The target is cytochrome c-554 from Methylosinus trichosporium.

Target sequence: AGDPAAGEKVFNKCKACHQVGETAKNAVAPELNGIDGRKSASAEGYNYSEPFKALGITWDEAQFKEFIKNPKAKVPGTKMIFPGLSSENDQANVWAYLSQFGADGKKK

Starting minibinder sequence: NIIKKFKRILYLIRKMKDDLKKAAKEYVKAIYELQDAMVDVPKDEVEEGAELTRELIRDYMETKAEMKKQGIEYDDDYDQ

Predicted complex (target, then binder):
């Protein structure tokens, strides 16, 4: 199981584009509150790429790990500039960190 | 200092006005490297590092826009 504290450090890689928490907003990339169980491409007000809109999944740990390992492989044509997380520990840790946040940005 | 290093890299890439394709590739490389380094950035510098990453991304996007304006064909290698 992932360690949220270690995951917060991994999330530093994502902070340029993504936000979580009660003040999170869409910016370069969509806010990630409530991502556990959220439909892909569903952040309100964010203009996703067409391939991302077509993805049609519900985020869970397995889907997240597959995506974040190599985002371009999972969603060809994604505009997310990120090399991927090859470490399964990093993947599990950042998921544990993100999954703490509900849709309202409050930690569960 | 990680932040100082990448500020210098940004400065050097901005001076690559003669080769927009090279500059675009250097921006993506710098973005990847800074993202990887962010795990090691001290907590009180994390927001500054995030802002620097955003600056690199903005410059990359502006470089691509300029290439389109000039009719330079650029296959965005990040999409691979």
């Amino acid at each position: 199981a992932g360690d949220p504290a270690a995951g917060e450090k991994v999330f530093n890689k994502c902070k340029a584009c993504h936000q979580v928490g009660e003040t999170a907003k869409n910016a370069v990339a969509p806010e990630l509150n409530g991502i556990d169980g959220r439909k892909s491409a569903s952040a309100e007000g964010y203009n996703y790429s067409e391939p991302f809109k077509a993805l049609g999944i519900t985020w869970d740990e397995a889907q997240f790990k597959e995506f974040i390992k190599n985002p371009k492989a999972k969603v060809p044509g994604t505009k997310m500039i990120f090399p991927g997380l090859s470490s399964e520990n990093d993947q599990a840790n950042v998921w544990a960190y993100l999954s703490q946040f509900g849709a309202d940005g409050k930690k569960k | 200092n990680i932040i100082k290093k990448f500020k210098r890299i940004l400065y050097l890439i901005r001076k690559m006005k003669d080769d927009l394709k090279k500059a675009a590739k250097e921006y993506v490389k710098a973005i990847y490297e800074l993202q990887d380094a962010m795990v090691d950035v001290p907590k009180d510098e994390v927001e500054e590092g995030a802002e620097l990453t955003r600056e690199l991304i903005r410059d990359y996007m502006e470089t691509k826009a300029e290439m389109k304006k000039q009719g330079i064909e650029y296959d965005d290698d990040y999409d691979q």

Every structure and binding outcome described here is computed, not measured.

## Round 1

With Y32W, V46S and Y78V, the binder's predicted hold on the target is essentially unchanged. In helix 2, W32 lies against target I81, F82 and P83, as the tyrosine does. In helix 3, S46 trades valine's contact with target N12 for a hydrogen bond to target K15. Shortening loop residue Y78 removes its packing against target M80 and I81, and binder I31 also leaves I81. Gains and losses may cancel. The starting design remains the parent sequence, on which the next replacement is made.

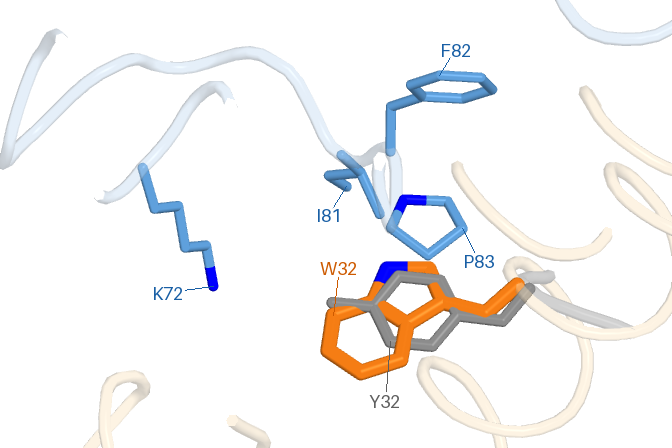
Y32W beside target K72, I81, F82 and P83, with the old side chain gray, the new one orange and target residues blue. Here and below, any dashes link polar atoms that lie close in one sampled model; the text counts only contacts that most of the models share.

## Round 2

The change is Y32M, and the predicted effect is a tighter hold. Methionine meets the same target residues, I81, F82 and P83. Binder Q35 and D36 now also reach P83, while binder A50 loses target K15. A flexible nonpolar chain may fit this hydrophobic patch more easily than an aromatic ring. Y32M enters the parent sequence.

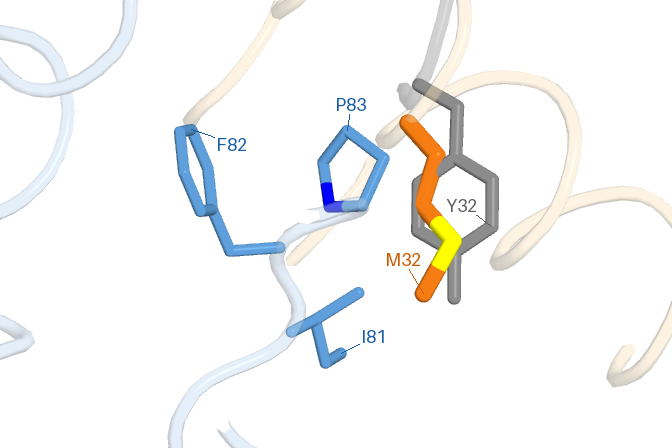
Y32M with target I81, F82 and P83.

## Round 3

Together, P42D, K43E and D59A are predicted to make the binder bind about as before. Neither the two loop positions nor position 59 in helix 3 keeps a contact with the target, before or after, which may explain why their charge changes matter little. The replacements are not retained.

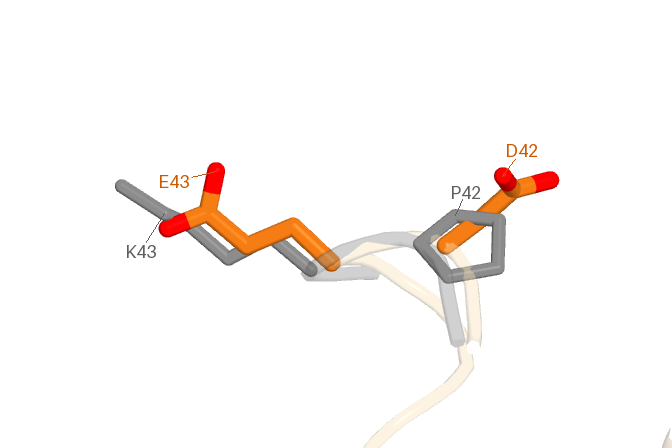
P42D and K43E, with no target residue near enough to draw.

## Round 4

As far as predicted binding goes, G49A is neutral. Alanine generally suits a helix better than glycine, but neither engages the target from this site in helix 3. Elsewhere, binder E47 gains a salt bridge to target K15 while binder D36 loses one to target K13, possibly an even exchange. G49 stays.

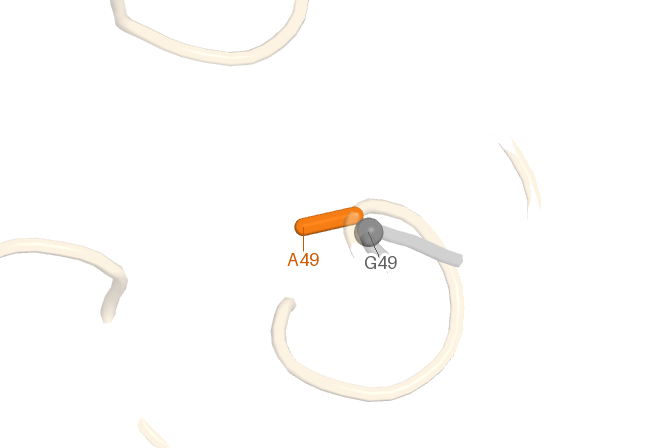
G49A, with no target residue within drawing range.

## Round 5

With V39I, the modelled hold stays about the same. In helix 2, valine touches target K13, and the longer isoleucine extends to target K9 and V10 as well. Broader contact does not by itself make a better design, and V39 is kept.

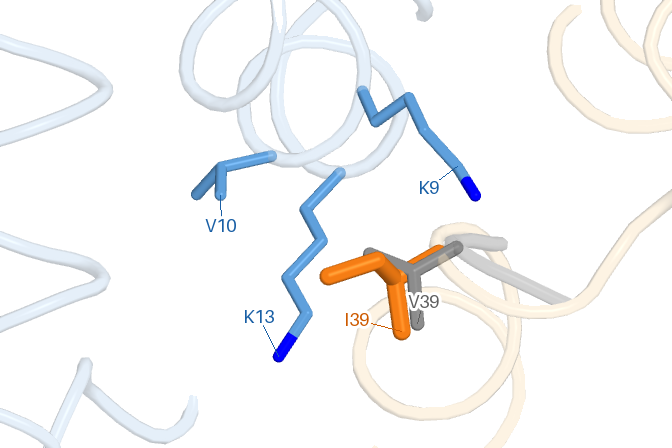
V39I with target K9, V10 and K13.

## Round 6

The replacement is V46E, and the computed hold is slightly tighter. Where valine simply rests against target N12, glutamate hydrogen-bonds to it and forms a salt bridge with target K15. A carboxylate probably complements this amide and positive charge better than a hydrocarbon does. Binder I57 also gains contact with target V28, although binder R54 loses its hydrogen bond to the target K15 backbone. V46E is carried forward.

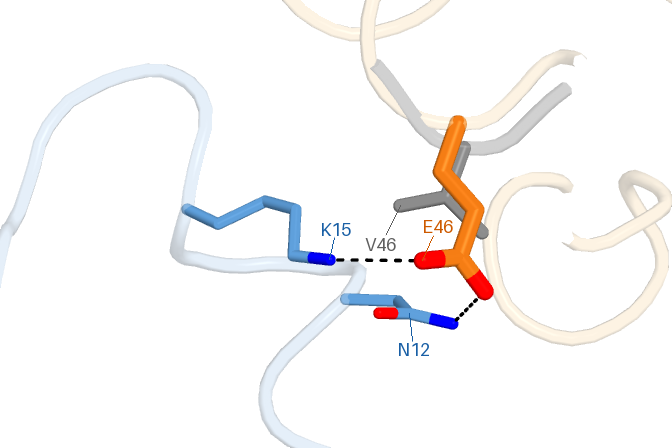
V46E with target N12 and K15.

## Round 7

In the prediction, M61F probably makes the binder bind worse. Methionine at this helix 3 site has no lasting target contact. Phenylalanine reaches target I81, a reasonable hydrophobic pairing, but binder I57 comes away from target V28. The ring may gain one contact at the expense of another. The parent sequence stands.

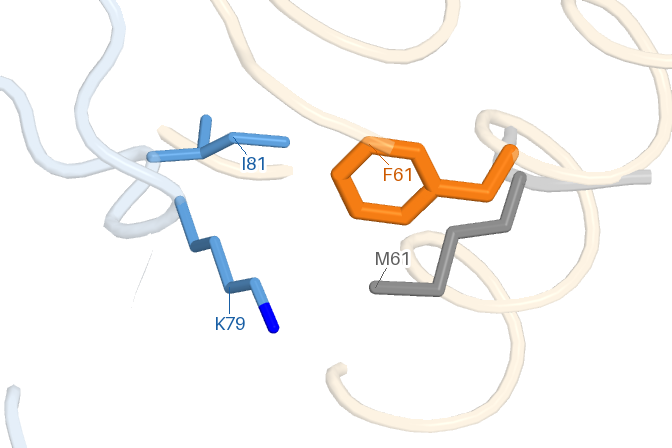
M61F with target K79 and I81.

## Round 8

For predicted binding, M38T is strongly detrimental. In helix 2, methionine lies against target N12, whereas threonine touches target K13. Binder D36 loses its salt bridge to K13, and binder V39 its packing there, although new backbone hydrogen bonds appear. A short, branched side chain may be unable to fill methionine's space, altering how the helix sits. M38 is kept.

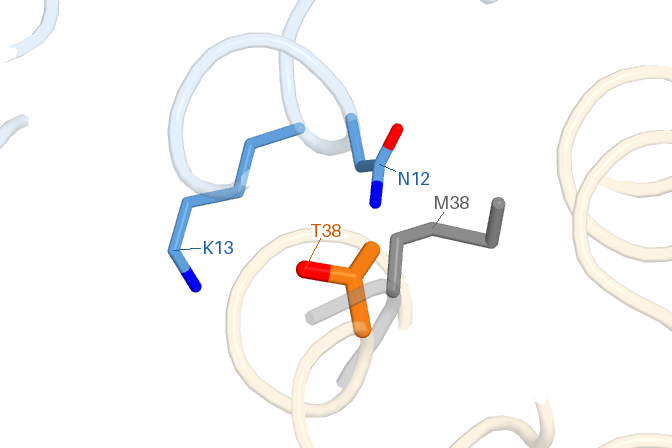
M38T with target N12 and K13.

## Round 9

With I9K, D44Y and M61F, the expected hold loosens. Position 9 in helix 1 and loop position 44 stay out of the interface. F61 again meets target I81 as binder I57 loses target V28, and binder Y78 and D79 lose their contacts with target T78. These losses may explain the result, but it cannot be assigned to any single replacement. None is adopted.

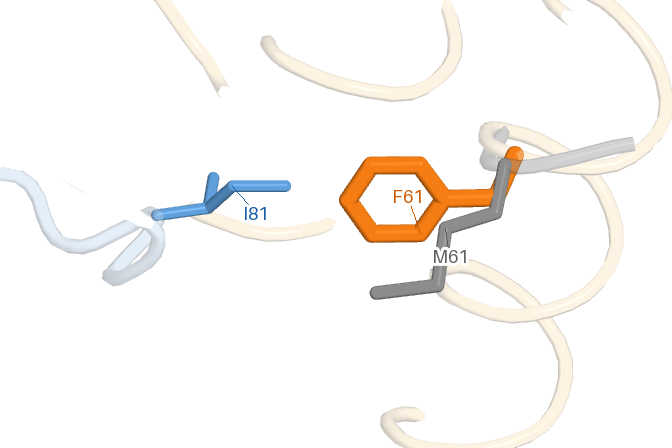
M61F with target I81.

## Round 10

The change is D79L, and the predicted effect is a looser hold. In the binder's terminal loop, aspartate touches target S49 and K79 and shares a backbone hydrogen bond with target T78. Leucine touches only target G77. Binder D76 and D77 also lose their backbone hydrogen bonds to target K72 and G77, respectively, suggesting that a nonpolar side chain in this polar setting displaces the loop. D79 stays.

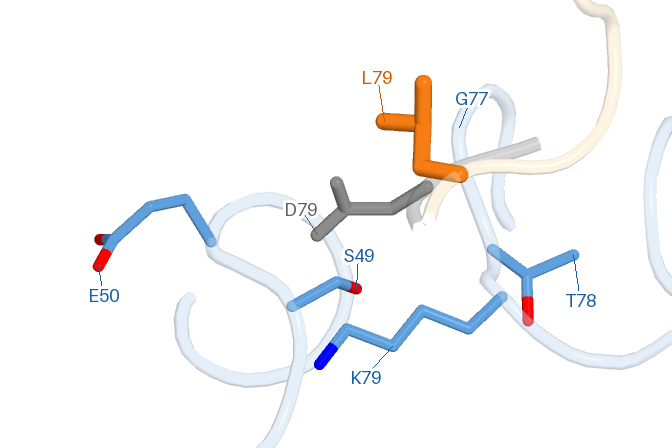
D79L with target S49, E50, G77, T78 and K79.

## Round 11

V39I, now on a parent sequence containing E46, makes no appreciable difference to predicted binding. Isoleucine again adds target K9 and V10 to the K13 contact, and binder E46 gains a salt bridge to K9. However, binder D76, D77 and Y78 each lose a target contact, perhaps offsetting the gains. V39 is kept again.

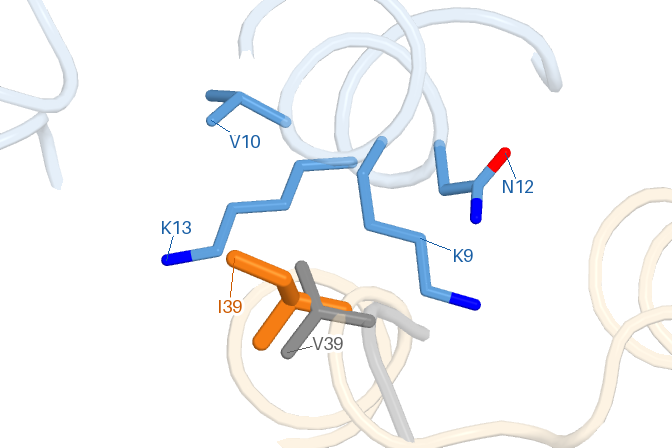
V39I with target K9, V10, N12 and K13.

## Round 12

As far as computed binding goes, the combination of R8K, T53I and M61F is beneficial. Position 8 in helix 1 lies outside the interface with either residue. In helix 3, I53 keeps threonine's contact with target A16 but offers its methyl group a fully nonpolar partner. F61 adds its contact with target I81, this time without separating binder I57 from target V28.

Isoleucine may help the helix accommodate the ring, which would fit the poorer results with M61F in rounds 7 and 9. Neither T53I nor R8K is tested alone, however, so the credit belongs to the set. All three enter the parent sequence.

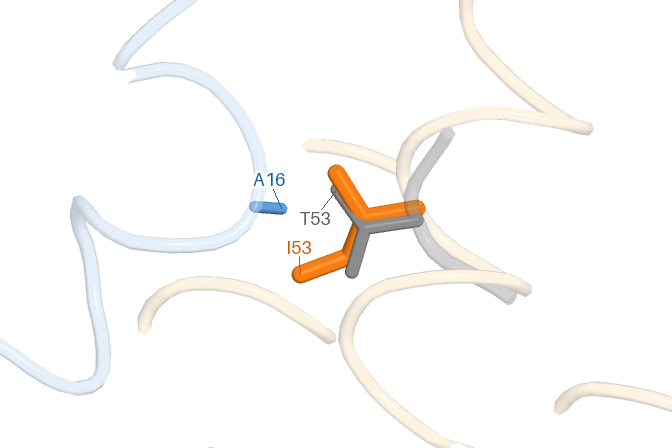
T53I with target A16.

## Round 13

With M38H, the predicted hold loosens sharply. Methionine rests against target N12, but the histidine variant cannot be placed reliably on the target, so its contacts offer no explanation. Taken with M38T, the result suggests that this site prefers a long, flexible, nonpolar side chain. M38 remains.

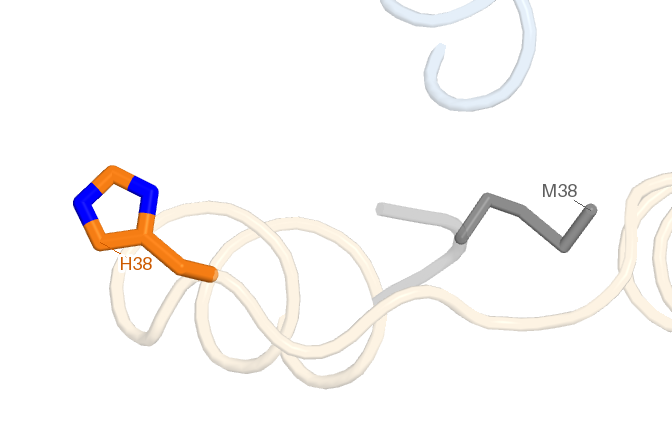
M38H, with the old binder laid onto the new pose and no target residue close enough to draw.

## Round 14

The replacement is Q35W, and the expected hold is far looser. From helix 2, glutamine hydrogen-bonds to the backbone of target I81 and lies against target F82. With tryptophan, no dependable binding arrangement emerges. The bulky ring plausibly neither fits the space nor reproduces the amide's hydrogen bond. Q35 is retained.

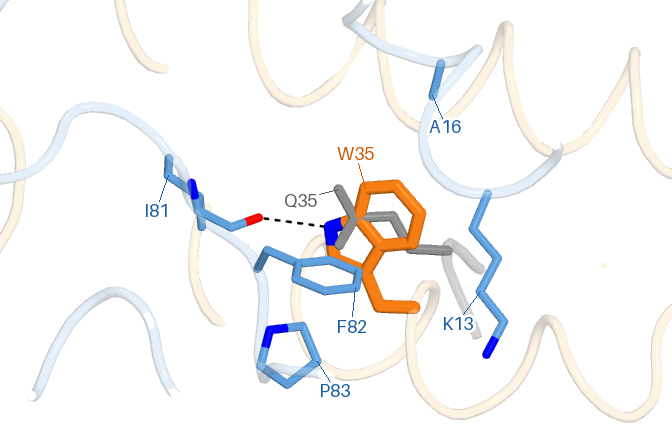
Q35W with target K13, A16, I81, F82 and P83.

## Round 15

A50K is predicted to make the binder bind worse. In helix 3, alanine sits against target A16. Lysine reaches target K15 as well, while binder E46 loses both its salt bridge to K15 and its hydrogen bond to target N12. Binder R54 also leaves target V28. The added positive charge may repel K15 or compete for the glutamate. A50 stays.

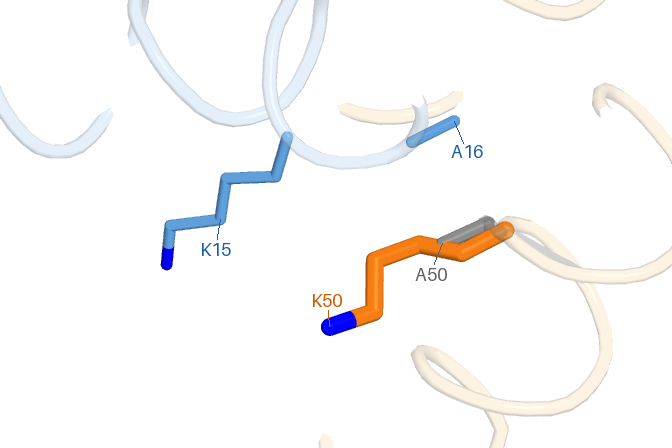
A50K with target K15 and A16.

## The resulting design

The best design is that of round 12, carrying R8K, Y32M, V46E, T53I and M61F. Its predicted binding is far better than that of the starting design, and its interface is modelled with confidence.

Final sequence: NIIKKFKKILYLIRKMKDDLKKAAKEYVKAIMELQDAMVDVPKDEEEEGAELIRELIRDYFETKAEMKKQGIEYDDDYDQ

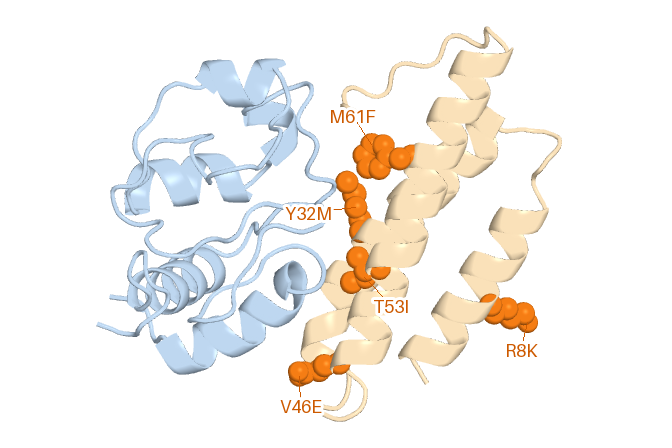
The whole final complex, with the target pale blue, the binder pale orange and side chains that differ from the start as orange spheres.

The predictions favor a binder that covers the target's hydrophobic I81, F82 and P83 with a flexible methionine at position 32, while binder I31, Y60, Y78 and F61 gather around I81. F61 is favored only in the company of I53 and K8. Binder Q35 supplies an amide to bond with the target backbone here.

Along target N12 to A16, they favor methionine at binder position 38, acidic D36 and E46 opposite target K13 and K15, a small residue at 50 and, tentatively, a nonpolar one at 53. In the binder's terminal loop, aspartate at 79 appears to support backbone pairing with target G77 and T78.

The predictions disfavor threonine or histidine at binder position 38, a bulky ring at 35, lysine at 50 and leucine at 79. They show no clear benefit from enlarging V39, or from the replacements tried away from the interface at 42, 43, 49 and 59.